Interviewer: The target is a TIR domain-containing protein from Acinetobacter: MKIFISYTLRDKTLTSQDFNKIIEQLKGHNIFIHFFNSDIDSHKKIREKILESDILLLVKTELTFQSKWVLDELTIANKAKIPIFFTTIEDIRNH

The starting antibody Fv, numbered sequentially along each chain, is: VH: QVQLVQSGAEVKKPGASVKVSCKAFGYTFIYYSIHWVRQAPGQGLEWVGWISPLTGKTNYAQKFQGRVTMTRDTSISTAYMELSRLRSDDTAVYYCARTLIPELILGIWGQGTMVTVSS VL: DIQMTQSPSSVSASVGDRVTIACRASESIYFYLNWYQQRPGKAPQLLIYAADYLESGVPSRFSGSGSGTDFTLTINSLQPEDFATYYCQQDYDTPWTFGGGTKLEIK

In silico complex, binder last:
Amino acid sequence: MKIFISYTLRDKTLTSQDFNKIIEQLKGHNIFIHFFNSDIDSHKKIREKILESDILLLVKTELTFQSKWVLDELTIANKAKIPIFFTTIEDIRNH
Amino acid sequence: QVQLVQSGAEVKKPGASVKVSCKAFGYTFIYYSIHWVRQAPGQGLEWVGWISPLTGKTNYAQKFQGRVTMTRDTSISTAYMELSRLRSDDTAVYYCARTLIPELILGIWGQGTMVTVSS
Amino acid sequence: DIQMTQSPSSVSASVGDRVTIACRASESIYFYLNWYQQRPGKAPQLLIYAADYLESGVPSRFSGSGSGTDFTLTINSLQPEDFATYYCQQDYDTPWTFGGGTKLEIK
């Protein structure tokens, strides 16, 4: 599956180690995390990555729903009928 | 403190090249893109391009294609912009700036490097 | 390329005034618009991102609004330190482009 990872760094809770755990927990799938794809250099390309995805996985942190980018990503997925799933930082770190 | 510190002012003749450095402090250099933006005296801001310190991948504004080269040395957390075949209208302050990923916002700016091109 | 047009190119105002600066994109950039303040001899500083979010430490007298193609920066009750040049900039599509700037001068 193609999985788009939606998250925010604004609350300074997620680290590169957390993203590495996500990749390991989802091995066998095609994972897009913008943090590891810094050569994606426009929001237009990020929006296209969502539309190419089979699911959107939201990593919930304290400020998740205060992020305009996260809310926009959820809107894009919803309109395109791409299923949205949630995880938390606690779930990531405990597994 | 997160900061970007640039090399000193340069005076060049037309046809020469200049290489400006941008040293990063206070953060993990490879995780944030470095953009270059210039400003001619009394003029506005003009985006030159960017480099990914992680991969070394670059993207240049069309105006600078063939004349600009952006590089980095990850061992000293330093980005470079080289502009060749200089002409008088390249006289400008050249800024480096760091973005946040995925936000792509120029939140941290270097102090600027004045490059003067005159005969 | 996405062209960013600012107006006015300059404005004269007094301390305590309310000033509005417009920025128009040549095509929709959704909310992917940033505002910068540049004081003379200094690097630009981020003021507002995503059209209307204030960067940390920016006074609440600054506000942004708009989406799509039409955006506005508003400064309520100008202070002496607000006399600077203001730039809008889009990060929706490459090349990243800036508006031409608006110089705010004391009168």

All structures and outcomes here are computed, not measured.

In the first trial, what does heavy-chain P102→N + L104→K with light-chain Y30→L + Y92→F do?

Designer: On the target, P102 touches Y7 and H34, L104 touches H34, S42 and H43, Y30 meets R47, and Y92 meets H43 and K44. Predicted binding is about unchanged, so the start remains the current lead. Both new heavy-chain residues hydrogen-bond to H34, perhaps offsetting bonds lost elsewhere.

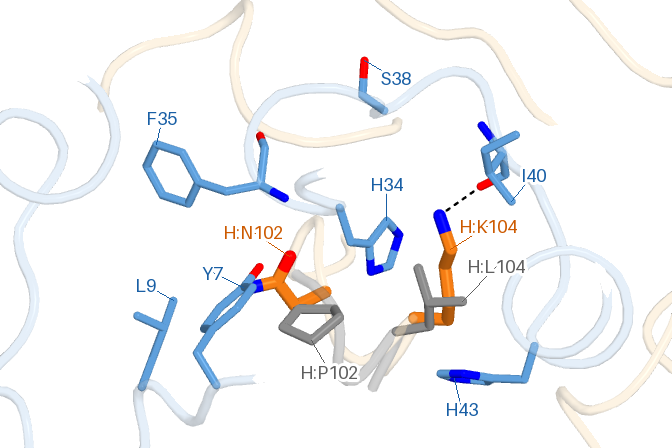
Heavy-chain P102→N + L104→K near target Y7, H34 and H43, with old side chains gray, new ones orange and target residues blue. These views use one predicted model apiece and draw its polar contacts as dashes; only those that persist from model to model count as bonds in the text.

Interviewer: And heavy-chain N59→Y + P102→K with light-chain F31→V + D91→L?

Designer: N59 hydrogen-bonds to target D41, P102 touches target Y7 and H34, F31 covers target K68, W69 and D72, and D91 grazes target H43. The calculation shows no real preference. K102 forms a salt bridge with target E73, possibly balancing the contacts that fade at 59 and 31.

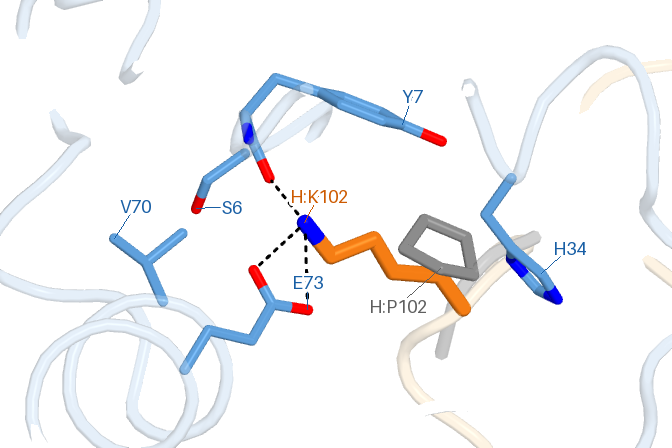
Heavy-chain P102→K near target Y7, H34 and E73.

Interviewer: What about heavy-chain S33→Q with light-chain D52→G?

Designer: S33 brushes target S38, and D52 pairs with target K68. The modelled interaction holds steady. Q33 bonds to the S38 backbone, which may compensate for the lost salt bridge.

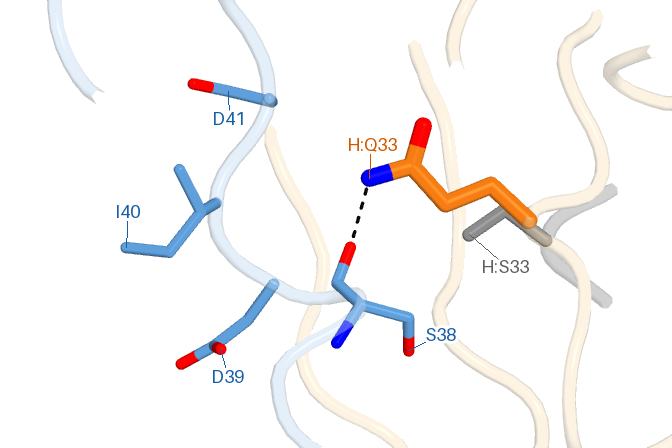
Heavy-chain S33→Q near target S38.

Interviewer: Light-chain Y32→T + Y92→R?

Designer: Y32 hydrogen-bonds to target R47 and D72, while Y92 lies against target H43 and K44. The pair is predicted to bind more weakly. Threonine reaches only H43, and arginine brings positive charge near R47. Either could be responsible.

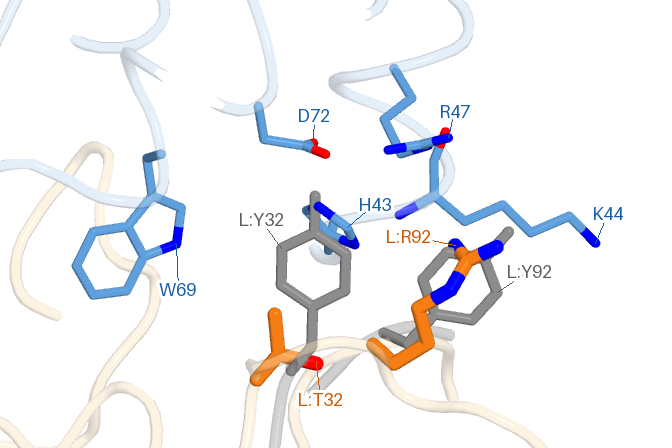
Light-chain Y32→T + Y92→R near target H43, R47 and D72.

Interviewer: How about heavy-chain I101→P with light-chain A50→Y?

Designer: I101 rests on target H34, F35 and S38, and A50 contacts target K68 and W69. This is predicted to bind more tightly and becomes the current lead. Y50 spans target H43, K68 and D72, while P101 only skims target L9. The tyrosine's larger surface may help, but neither edit is isolated.

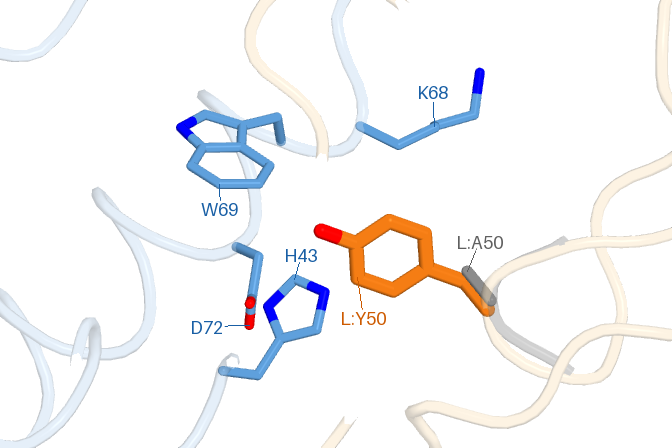
Light-chain A50→Y near target H43, K68 and D72, with the old binder overlaid on the new pose.

Interviewer: What does heavy-chain L104→S with light-chain T94→S do?

Designer: L104 sits among target D41, S42, H43 and W69, and T94 touches D41. The variant is predicted to bind far more weakly than the current lead. S104 holds no steady contact and S94 only brushes S42, suggesting that serine is too short to keep the packing.

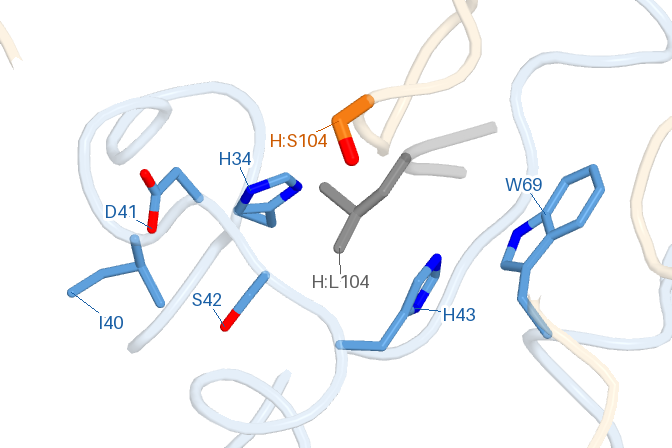
Heavy-chain L104→S near target D41, H43 and W69.

Interviewer: Heavy-chain W50→H with light-chain D91→F?

Designer: W50 contacts target S38, D39 and D41, and D91 now shares a backbone hydrogen bond with target H43. The modelled interaction gets stronger, and both edits carry forward. H50 preserves a hydrogen bond to D41, and F91 keeps the backbone bond. The smaller histidine may let heavy-chain S52 settle against S38 and D39.

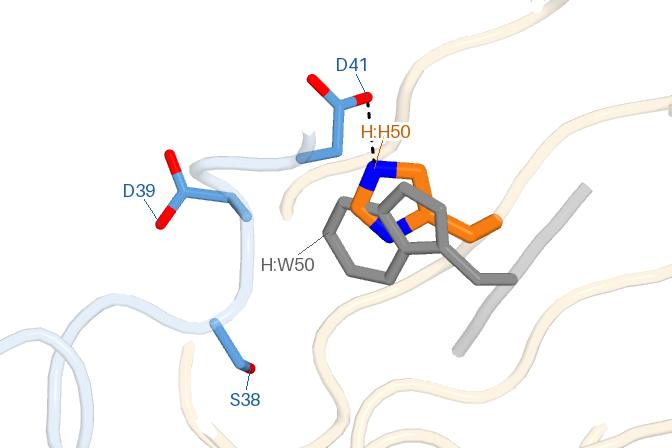
Heavy-chain W50→H near target S38, D39 and D41.

Interviewer: What happens with light-chain D52→E + W96→R?

Designer: D52 pairs with target K68, and W96 bonds to the backbone of target D41. Predicted binding stays level. E52 keeps its salt bridge and R96 adds one to D41, but heavy-chain H50 and N59 lose their bonds there, plausibly an even trade.

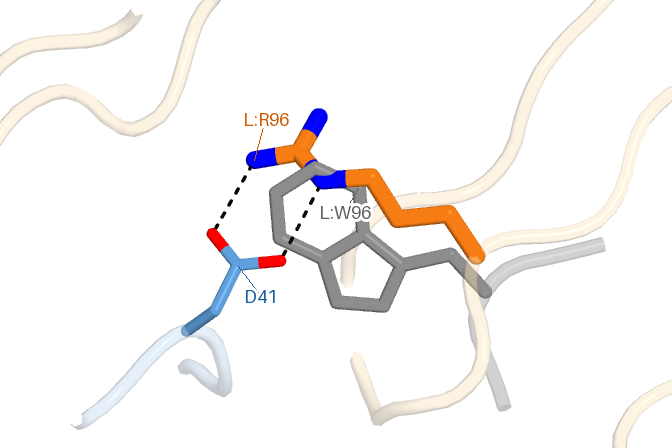
Light-chain W96→R near target D41.

Interviewer: Heavy-chain P101→N with light-chain T94→K?

Designer: P101 now lies against target H34, F35 and S38, and T94 grazes target D41. The calculation disfavors the pair. K94 touches D41 and N101 hydrogen-bonds to H34, which may not repay the proline's lost packing.

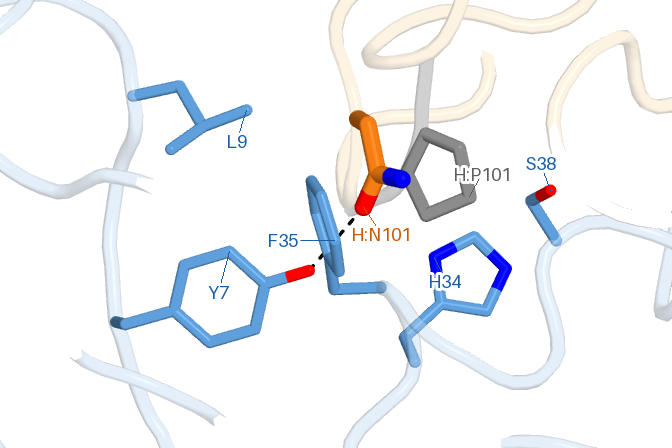
Heavy-chain P101→N near target H34, F35 and S38.

Interviewer: And heavy-chain Y31→G with light-chain Y32→W?

Designer: Y31 covers target S16, F35 and F36, while Y32 hydrogen-bonds to target H43 and D72. The modelled interaction gets much weaker. Glycine gives up the aromatic packing, and tryptophan stays in contact but loses those bonds. Both losses could matter.

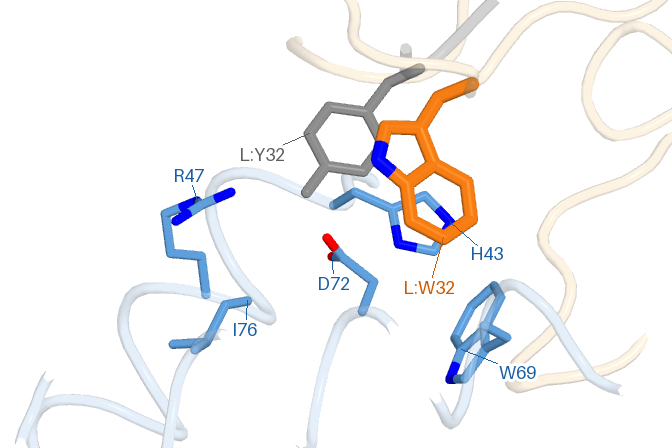
Light-chain Y32→W near target H43, W69 and D72.

Interviewer: Heavy-chain P101→T with light-chain F91→D?

Designer: P101 has its patch around target H34, and F91 its backbone bond to target H43. This is less likely to bind, by the model. D91 adds a hydrogen bond to H43, but T101 shifts to target W69, again suggesting that the proline's packing is useful.

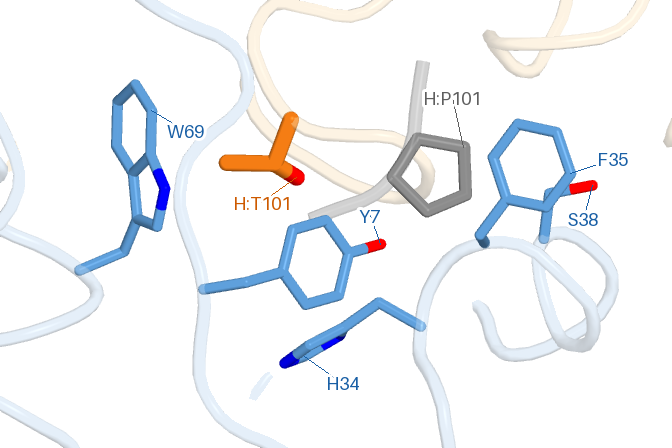
Heavy-chain P101→T near target H34, F35 and W69.

Interviewer: What of heavy-chain L54→G with light-chain Y49→T + Y92→E + W96→Y?

Designer: On the target, L54 touches F36, Y49 brushes R10 and W69, Y92 meets H43 and K44, and W96 holds D41. The calculation favors this set, making it the current lead. G54 loses contact, T49 stays marginal, and Y96 keeps the bond to the D41 backbone. E92 gains a salt bridge with target R47, a plausible contributor, though not isolated.

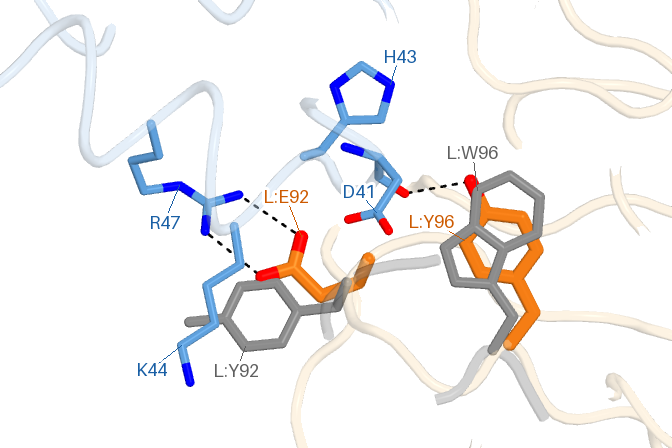
Light-chain Y92→E + W96→Y near target D41, K44 and R47.

Interviewer: Heavy-chain E103→R with light-chain Y53→L?

Designer: Both old residues touch target R10, E103 through a salt bridge. The edits are predicted to diminish binding sharply. R103 pairs with target E73 instead and L53 loses contact, so abandoning R10 is probably costly.

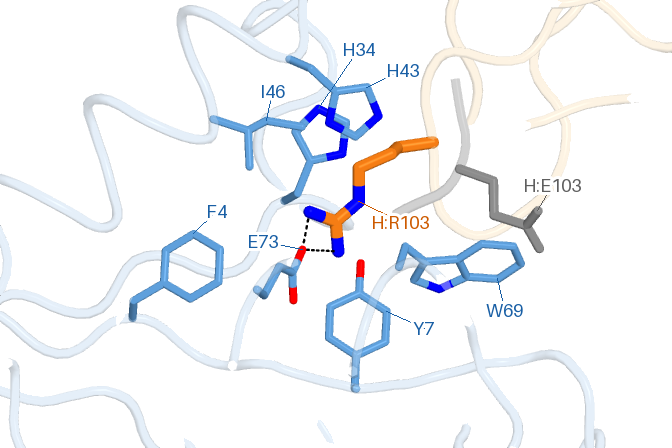
Heavy-chain E103→R near target H34, I46 and E73.

Interviewer: Light-chain D52→Y + Y53→T?

Designer: D52 pairs with target K68, and Y53 leans on target R10. The calculation strongly disfavors this. Y52 makes no lasting contact, and T53 bonds to K68 instead. Since glycine at 52 is tolerated in an earlier trial, losing Y53 or adding bulk may matter more than the salt bridge.

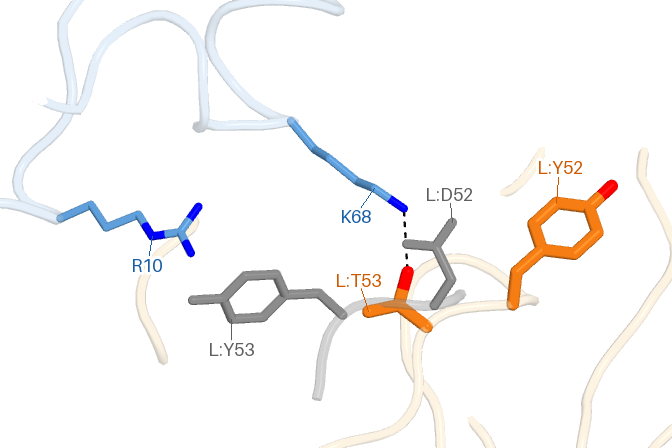
Light-chain D52→Y + Y53→T near target R10 and K68.

Interviewer: How does light-chain F31→N + Y96→R fare?

Designer: F31 rests on target K68 and D72, and Y96 on target D41. The variant is predicted to bind more weakly. N31 hardly reaches its partners, and R96 keeps the hydrogen bond without the packing. Earlier edits at both positions are tolerated, so the cause is unclear.

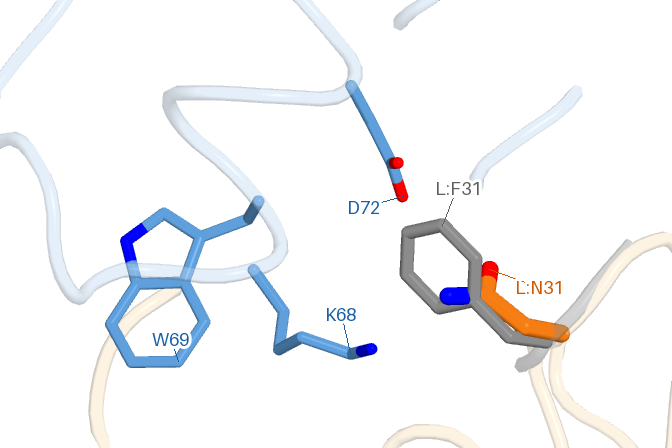
Light-chain F31→N near target K68 and D72.

Interviewer: Heavy-chain L104→S with light-chain Y50→A + Y53→E + Y96→R?

Designer: On the target, L104 contacts H34 and D41 through H43, Y50 covers K68 and W69, Y53 meets R10, and Y96 holds D41. The model makes this far less likely to bind. S104 and R96 only graze the target, A50 covers less, and E53 moves to K68. Lost packing is the likely cost.

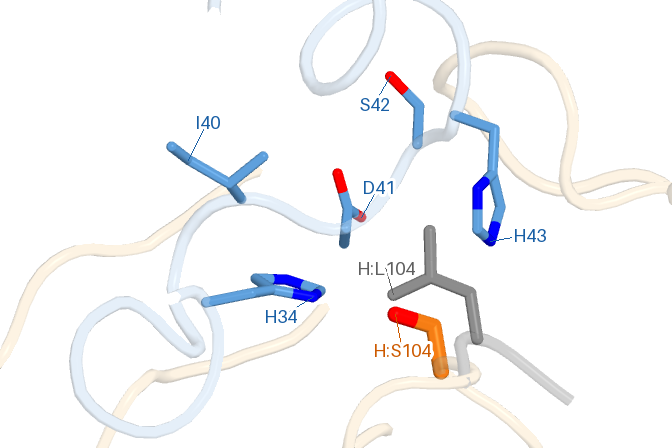
Heavy-chain L104→S near target H34, D41 and H43.

Interviewer: And heavy-chain N59→D + P101→S with light-chain D93→R + Y96→F?

Designer: N59 and Y96 hydrogen-bond to target D41, P101 touches target H34 and S38, and D93 pairs with target K44. The modelled interaction gets far weaker. S101 bonds to target Y7, but D59 puts like charge beside D41, R93 loses the salt bridge, and F96 lacks the bonding hydroxyl. These penalties may add up.

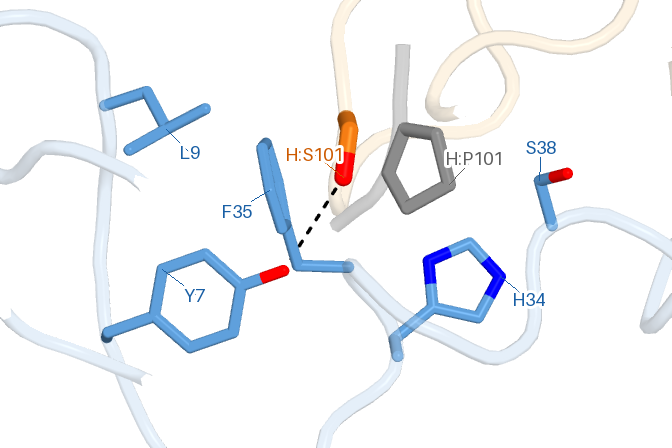
Heavy-chain P101→S near target Y7, H34 and S38.

Interviewer: Which design is best overall?

Designer: It carries heavy-chain W50→H + L54→G + I101→P and light-chain Y49→T + A50→Y + D91→F + Y92→E + W96→Y, and is predicted to bind far more tightly than the start: VH: QVQLVQSGAEVKKPGASVKVSCKAFGYTFIYYSIHWVRQAPGQGLEWVGHISPGTGKTNYAQKFQGRVTMTRDTSISTAYMELSRLRSDDTAVYYCARTLPPELILGIWGQGTMVTVSS VL: DIQMTQSPSSVSASVGDRVTIACRASESIYFYLNWYQQRPGKAPQLLITYADYLESGVPSRFSGSGSGTDFTLTINSLQPEDFATYYCQQFEDTPYTFGGGTKLEIK

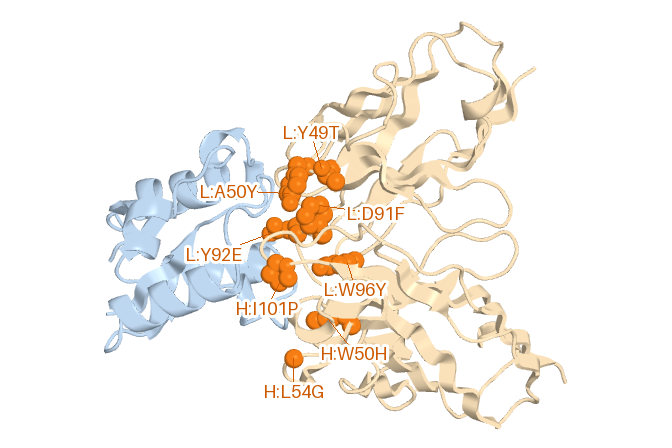
The final complex, with the target pale blue, the binder pale orange and changed side chains as orange spheres.

Interviewer: What does this target want from a binder?

Designer: Edits come in groups, so each assignment is an inference. The predictions favor acidic residues facing the target's positive charges: heavy-chain E103 at R10, and light-chain E92 and D93 at R47 and K44. Around target D41 they favor hydrogen-bond donors, namely heavy-chain H50 and light-chain Y96.

For packing, they favor proline at heavy-chain 101, a long side chain at heavy-chain 104, phenylalanine at light-chain 91, and tyrosines at heavy-chain 31 and light-chain 32, 50 and 53. They disfavor replacing those tyrosines, putting small polar residues at heavy-chain 101 or 104, and placing like charges beside target D41 or R47.